# Nanobody variants against a DUF370 domain-containing protein from Eubacteriales

Target sequence: MILHIGAREMVFLKDIVAIIRYEGLSQSKDGKSYLGELKAQNHLVDISGGRPSSLVVLKDGRCYLSAISAPTLLHRYEEGGLLDGDEQL

Starting nanobody (VHH), numbered sequentially along the chain: QVQLQESGGGLVQAGGSLRLSCAASGRTSSINSMAWFRQTPGKEREFVAAIIWRIGLKLYADSVKGRLTISRGNAKNTVSLQMNVLKPDDTAVYYCAATRTPLVDAADYWGQGTQVTVSS

Backbone model:
Amino acid sequence: MILHIGAREMVFLKDIVAIIRYEGLSQSKDGKSYLGELKAQNHLVDISGGRPSSLVVLKDGRCYLSAISAPTLLHRYEEGGLLDGDEQL
Amino acid sequence: QVQLQESGGGLVQAGGSLRLSCAASGRTSSINSMAWFRQTPGKEREFVAAIIWRIGLKLYADSVKGRLTISRGNAKNTVSLQMNVLKPDDTAVYYCAATRTPLVDAADYWGQGTQVTVSS
């Protein structure tokens, strides 16, 4: 079970810890500090094309900046993600 | 099932401070985040603040920036909201919320709400 998070990137649903609206992160002191720490640790992958809308946080601490909105990603998550014909459990 | 119980609401003068607390009980291992929302009569509930349990990240609505602080409480599965420099506009019913989903400003469970009234 996988989730498409933009720019042809996919992650396993089970690996997702949080989906966060980018606006909330970029406008708060704690959010800016968190983003800065992610960048410093080389844990932030920007796949938004310069228009970030959400941050997807994984179990291992890696994070993706996505152009897809957090409500849209949650909707996909709740529908069980996408199956590419190589279905796994 | 998760039950949420708020405490700490009341009447306070403008410029004052108040600390809200919320305790979660039941199947708390399923909780991904806990949050505070508030509601004035005739309006929809407004997100105030959340904490993502696993990573400790705190998020705030723009409207409360710098004045309200969410933190883990002293007891297990407890969050608090420290409210400083209170304004009459902060008058609302404050709800504790929790979610099982990864979206931090969503809610699956709600407390009963606690009234905060800020007089001028």
């Amino acid at each position: 079970m996988i989730l498409h998070i933009g720019a042809r990137e996919m992650v396993f649903l089970k690996d997702i810890v949080a989906i966060i609206r980018y606006e909330g992160l970029s406008q708060s002191k704690d959010g800016k500090s968190y983003l800065g720490e992610l960048k410093a640790q080389n844990h932030l992958v920007d796949i938004s094309g310069g228009r970030p809308s959400s941050l997807v946080v994984l179990k291992d601490g890696r994070c993706y900046l996505s152009a897809i909105s957090a409500p849209t990603l949650l909707h996909r998550y709740e529908e069980g993600g996408l199956l590419d014909g190589d279905e796994q459990l | 099932q998760v039950q949420l119980q708020e405490s700490g609401g009341g009447l306070v003068q403008a410029g004052g401070s108040l600390r809200l607390s919320c305790a979660a009980s039941g199947r708390t291992s399923s909780i991904n985040s806990m949050a505070w929302f508030r509601q004035t009569p005739g309006k929809e509930r407004e997100f105030v603040a959340a904490i993502i349990w696993r990573i400790g990240l705190k998020l705030y609505a723009d409207s409360v920036k710098g004045r309200l602080t969410i933190s883990r409480g002293n007891a297990k599965n407890t969050v608090s909201l420290q409210m400083n420099v209170l304004k009459p506009d902060d008058t609302a019913v404050y709800y504790c919320a929790a979610t099982r989903t990864p979206l931090v400003d969503a809610a699956d469970y709600w407390g009963q709400g606690t009234q905060v009234t800020v007089s001028s």

All structures and outcomes described here were computed, and none rests on a binding measurement.

1. The CDR3 swaps L103Y/V104P gave a better predicted binder than the starting design and were carried forward. The start had no reliable docking position, whereas Y103 now rested against target L74 and P104 grazed target I19. The aromatic ring may have covered the helical leucine while proline stiffened the loop, but the swaps were not tested separately.

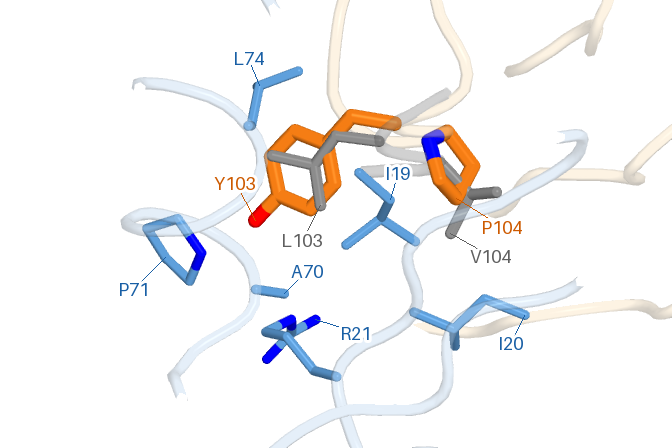
L103Y/V104P near target I19 and L74, with old side chains in gray, new ones in orange and target residues in blue. Each close-up shows one of several predicted models, with close polar atoms joined by dashes; the description keeps to bonds found in a majority of the models.

2. L57G/L59I/D105F was strongly disfavored by the calculation and could not be placed reliably. In the current lead, CDR2 residue L57 lay against target L25 and Y34, L59 met target I20, and CDR3 residue D105 formed a salt bridge with target R21. Glycine offers no side chain for packing, and phenylalanine cannot pair with a charge.

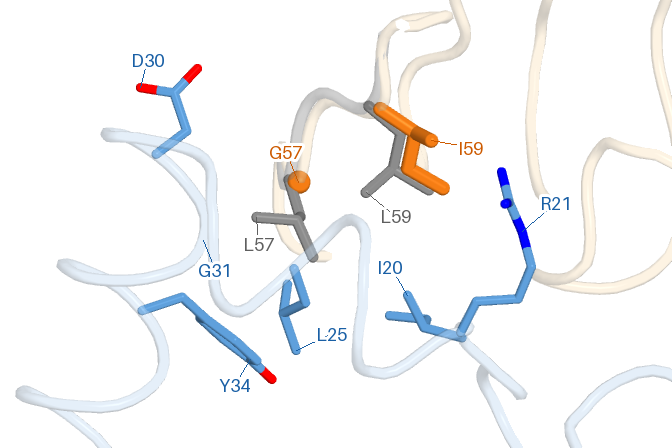
L57G/L59I near target I20, L25 and Y34, with the variant overlaid on the earlier pose.

3. R54S/T101W/Y103F yielded a poorer predicted binder, with an uncertain binding mode. R54 in CDR2 had contacted target V17 and K59, while T101 had skimmed target L74 beside Y103. A shortened residue 54, a bulky tryptophan or the missing tyrosine hydroxyl could each have contributed.

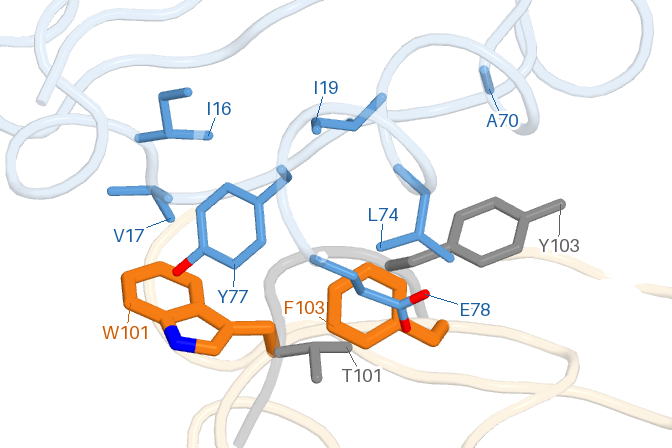
Y103F/T101W near target I19, L74 and Y77, with the variant superposed on the earlier pose.

4. With R54A/I55G/L57T, computed binding fell sharply and no dependable pose emerged. These swaps trimmed the CDR2 side chains that had met target V17, K59, L25 and Y34. Both I55 and L57 had lain against Y34, so that ring probably lost much of its hydrophobic cover.

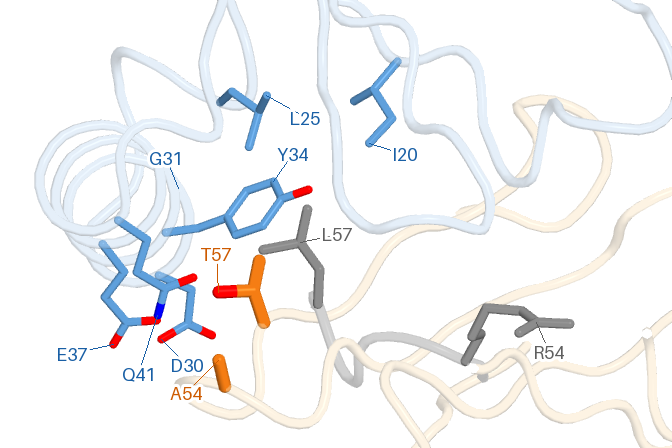
L57T/R54A with target L25, D30 and Y34.

5. L57A/P102R/D105K was predicted to be highly deleterious, leaving the docking unresolved. P102 in CDR3 had nestled among target I16, A18, I19 and Y77, with a backbone hydrogen bond to I19. Arginine seems ill suited to that largely nonpolar site, while K105 put a positive charge in place of target R21's acidic partner and A57 shortened a packing side chain.

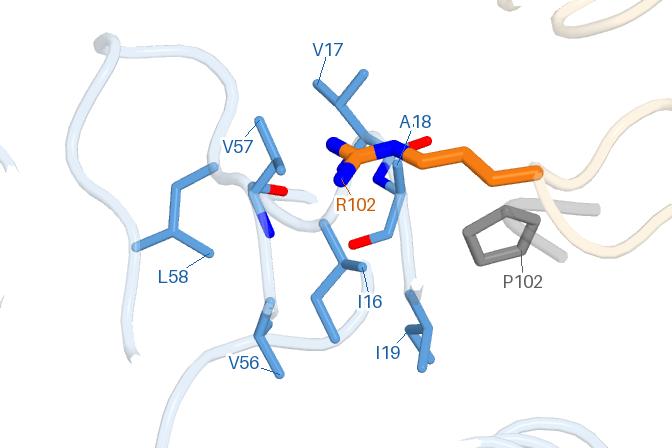
P102R near target I16, A18 and I19, with the variant overlaid on the earlier pose.

6. The modelled interface deteriorated greatly with P102I/Y103F/D105V, and its geometry became uncertain. Although isoleucine is hydrophobic, it lacks the ring that may have held residue 102 in position to bond with target I19. Valine also removed the charge that had paired with target R21.

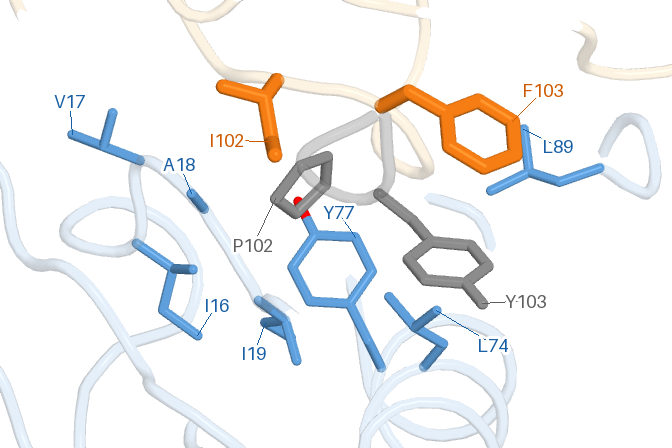
P102I/Y103F with target I16, I19, L74 and Y77.

7. T101I/P102T/Y103L was disfavored by the calculation. The pose shifted, and I101 took over the backbone bond to target I19 while lying against I19, L74 and Y77. T102 moved to target L74, L103 moved to target I20, and binder L59 lost I20. The new arrangement apparently did not make up for the one built around proline.

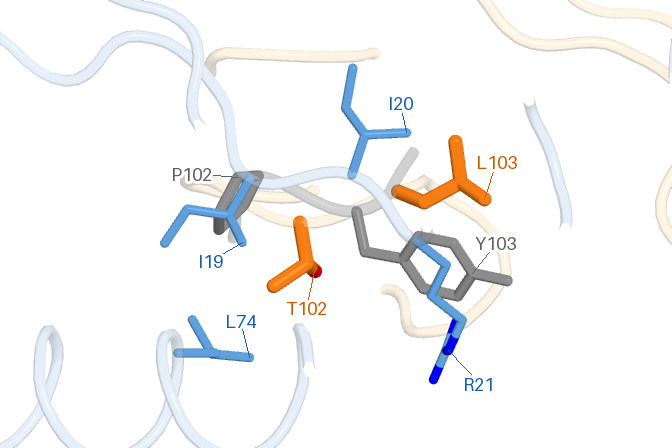
P102T/Y103L near target I19, I20 and L74, with the old binder superposed on the new pose.

8. Computed binding went down with T101Y/Y103E/D105N, and the nanobody found no well-defined position. Glutamate replaced the ring on hydrophobic target L74, tyrosine enlarged residue 101, and asparagine neutralized the partner of target R21. Any of these CDR3 changes might have been responsible.

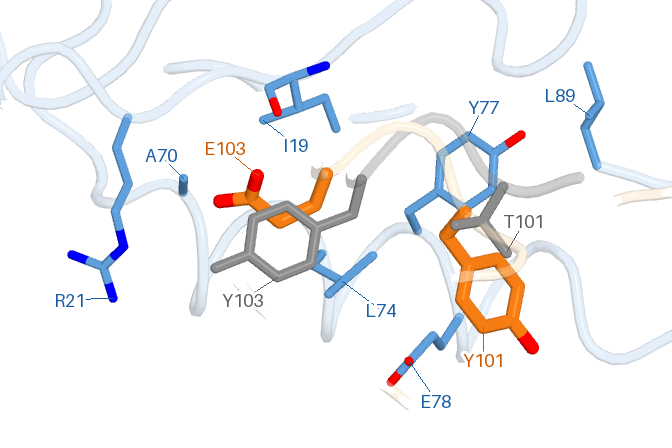
Y103E/T101Y with target R21, L74 and Y77.

9. I52T/K58Y/T101I produced a much poorer predicted binder whose placement was unreliable. In CDR2, I52 had covered target A18 and I20, and K58 had just reached target D30. Threonine made a nonpolar contact more polar, and tyrosine removed a positive charge near an acid, both plausible costs.

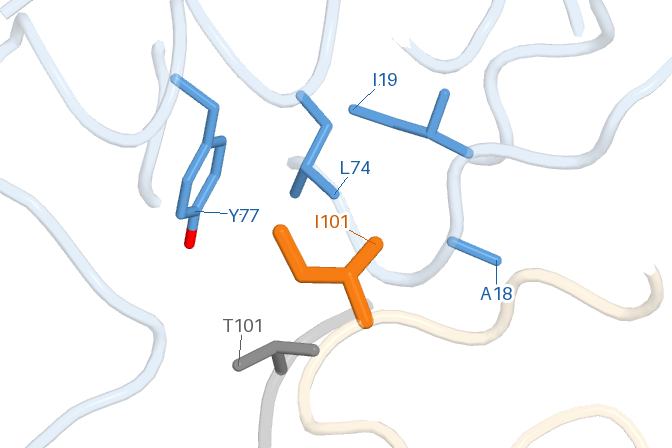
T101I with target A18, I19, L74 and Y77.

10. N32A/P102W/Y103I was heavily disfavored, and the calculation settled on no convincing complex. N32 in CDR1 had hydrogen-bonded to the backbone of target V17, which an alanine side chain cannot do. Tryptophan may also have been too large for the proline site, and isoleucine removed the ring from target L74.

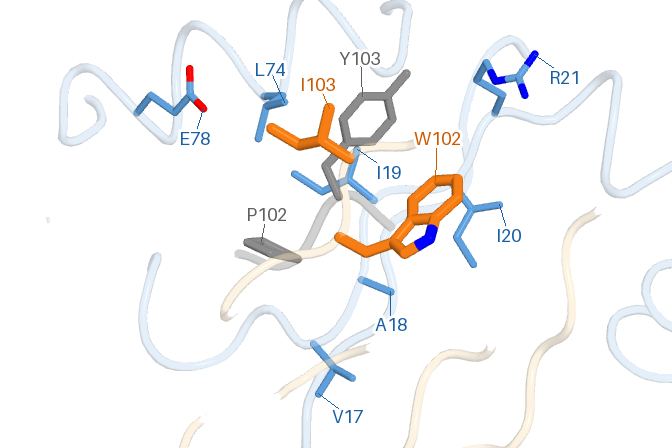
P102W/Y103I near target A18, I19 and L74, with the variant overlaid on the earlier pose.

11. The modelled interface improved greatly with I31L/W53L/D105E, which became the current lead. E105 kept the salt bridge to target R21 and also lay against that side chain, perhaps thanks to glutamate's longer reach. Positions 31 in CDR1 and 53 in CDR2 had no persistent target contact before or after, although indirect effects remained possible. The gain came despite framework D62 approaching the like-charged target E23.

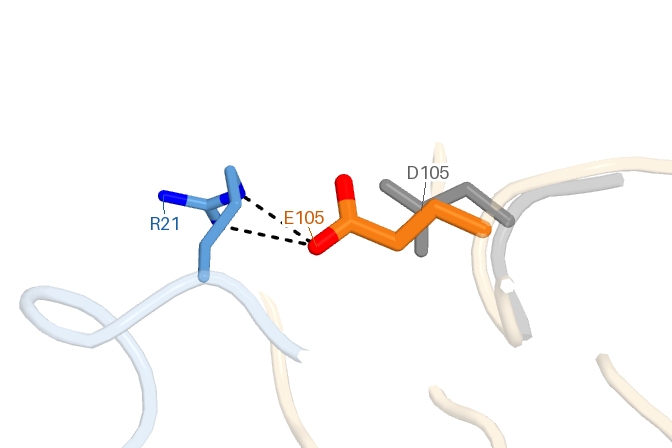
D105E with target R21.

12. I52L/R54I/P104D was predicted to be very deleterious and gave no trustworthy pose. I52 had met target I20, R54 had met target V17, and P104 had brushed target I19 and I20. Aspartate may have loosened CDR3 while bringing charge to a nonpolar strand, and the reshaped CDR2 side chains may have fitted less well.

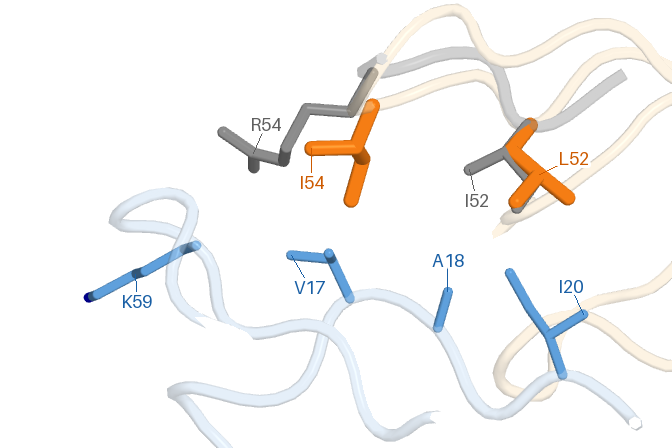
I52L/R54I with target V17, A18, I20 and K59.

13. Computed binding dropped steeply with I52L/L57V/P102A, and the binding mode was again undefined. All the replacements were nonpolar, which suggested that shape mattered at the contacts with target I20, L25, Y34 and the pocket beside I19. Alanine would fill that pocket less fully than proline and leave the backbone freer.

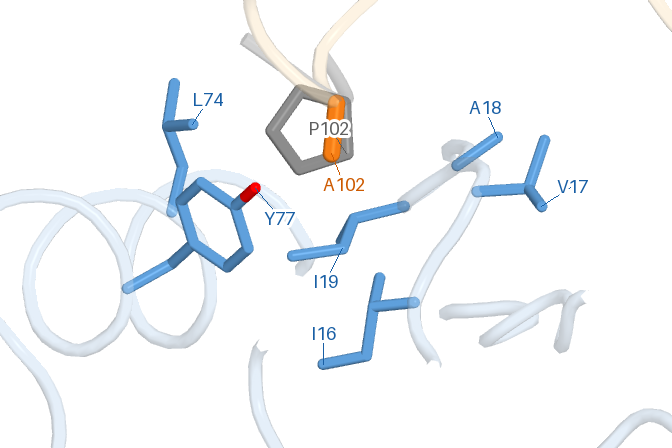
P102A with target I16, A18, I19 and Y77.

14. Y103L/E105D made a far poorer predicted binder. Y103 had spanned target A70 and L74, but leucine reached only L74. D105 retained the salt bridge to target R21 without glutamate's additional packing. Both shorter side chains thus covered less of the target, and moving binder D62 away from target E23 evidently did not compensate.

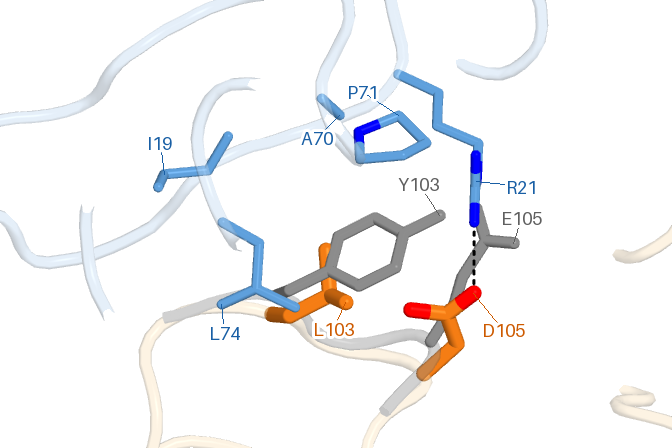
Y103L/E105D with target R21, A70 and L74.

15. The CDR2 swaps R54E/L57V/L59V were favored by the calculation and were adopted as the current lead. E54 stayed against target V17, V57 kept target Y34 but lost L25, and V59 reached target G24 as well as I20. Binder I52 gained target A18, I55 gained target V17, and framework Y60 gained a backbone hydrogen bond to target R21, although E105 packed less against R21. The smaller valines may have let the loop seat more closely. L57V had also appeared in the disfavored variant 13, so its effect could not be separated from its companions.

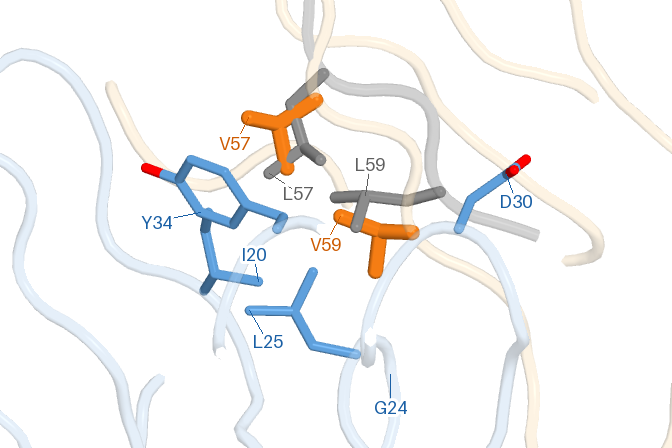
L57V/L59V with target I20, G24, L25 and Y34.

16. The modelled interface deteriorated with V59N/Y103F/A106Y. N59 still touched target I20 and G24, while F103 traded target A70 and P71 for I19, L73 and Y77, keeping L74. Y106 in CDR3 pressed more fully on L74 than alanine had. However, binder I52 lost target I20, and Y60 lost its backbone bonds to target R21 and G24, which may have outweighed the added CDR3 packing.

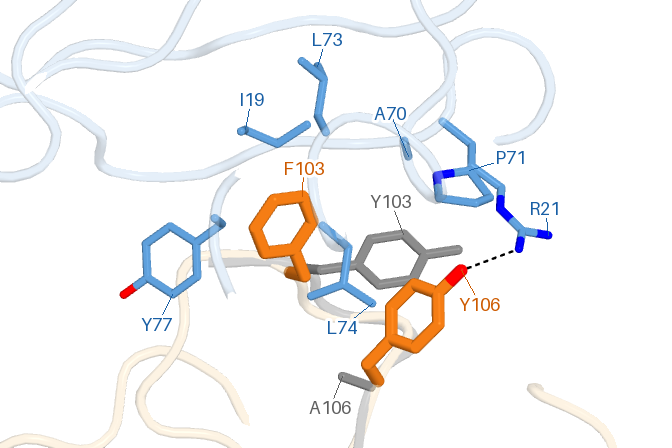
Y103F/A106Y with target A70, P71, L73, L74 and Y77.

17. V57L/Y103L was predicted to be strongly deleterious. L57 still met target Y34, but binder V59 lost target I20 and G24, and Y60 lost its bond to target R21. L103 retained only L74 of the target A70, P71 and L74 patch that tyrosine had covered. As in variant 14, leucine appeared too small for this helical surface.

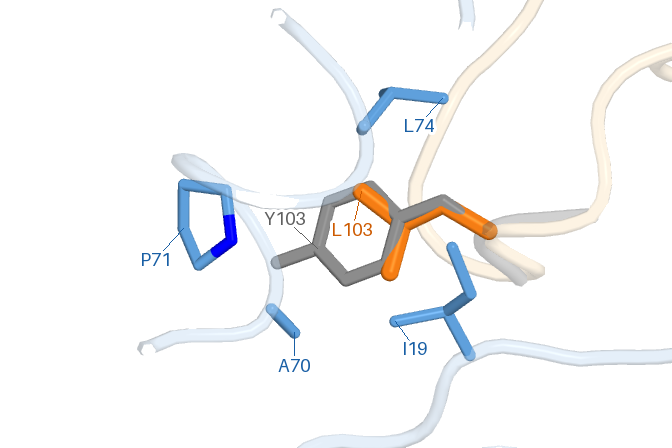
Y103L with target A70, P71 and L74.

18. With T101R/P104I, computed binding went down markedly. R101 formed a salt bridge with target E78, which threonine had only grazed, and I104 touched target I19 and I20 as lightly as proline had. Elsewhere, E105 regained packing on target R21, but binder I55 lost target V17 and Y60 lost its backbone bonds to target R21 and G24. The new charge pair may have come at the expense of seating the rest of the nanobody.

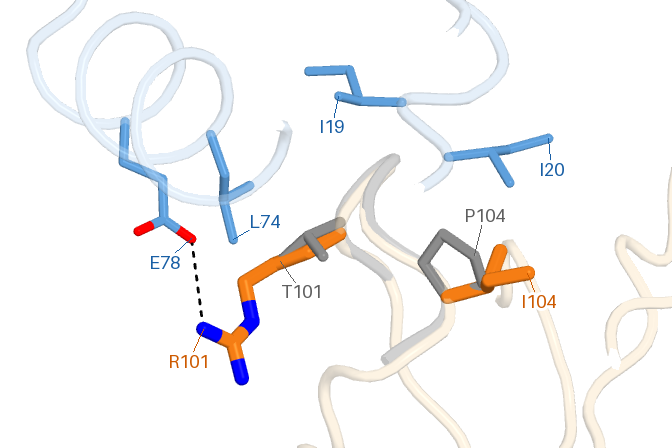
T101R/P104I with target I19, I20, L74 and E78.

The best design was variant 15, which carried I31L/W53L/R54E/L57V/L59V/L103Y/V104P/D105E. It was a far better predicted binder than the start, and its interface was modelled with confidence.

Final sequence: QVQLQESGGGLVQAGGSLRLSCAASGRTSSLNSMAWFRQTPGKEREFVAAIILEIGVKVYADSVKGRLTISRGNAKNTVSLQMNVLKPDDTAVYYCAATRTPYPEAADYWGQGTQVTVSS

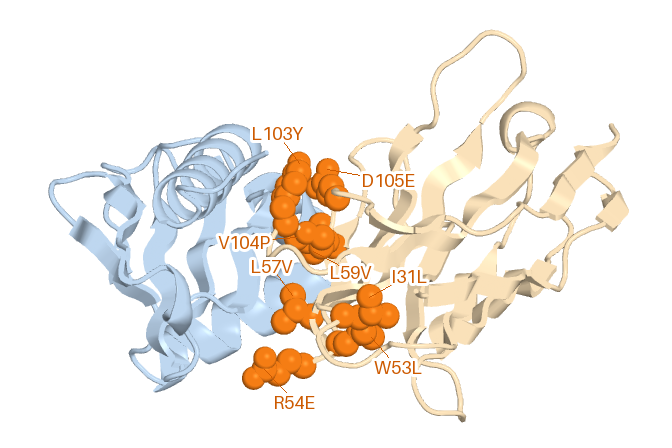
The final complex, with the target in pale blue, the binder in pale orange and side chains differing from the start as orange spheres.

The predictions favored a binder that covered the target's hydrophobic stretch from I16 to I20 and the neighboring helices. In CDR3, this meant proline at 102, backbone-bonded to target I19, tyrosine at 103 across target A70, P71 and L74, and an acid at 105, preferably glutamate, facing target R21. Threonine at 101 and proline at 104 accompanied them. In CDR2, the favored set was isoleucine at 52 and 55 and valine at 57 and 59, together covering target V17, A18, I20, G24 and Y34, with E54 also against V17. Polar anchors completed the interface: binder N32 to the target V17 backbone, K58 to target D30, D62 to target R21, and the Y60 backbone to target R21 and G24.

The calculations disfavored variants that replaced P102 or Y103, removed the acid at 105, enlarged residue 101 or cut CDR2 side chains down to glycine or alanine. New local contacts also did not pay when the Y60 backbone bonds were lost. Because every variant combined swaps, these preferences remain inferences about individual positions.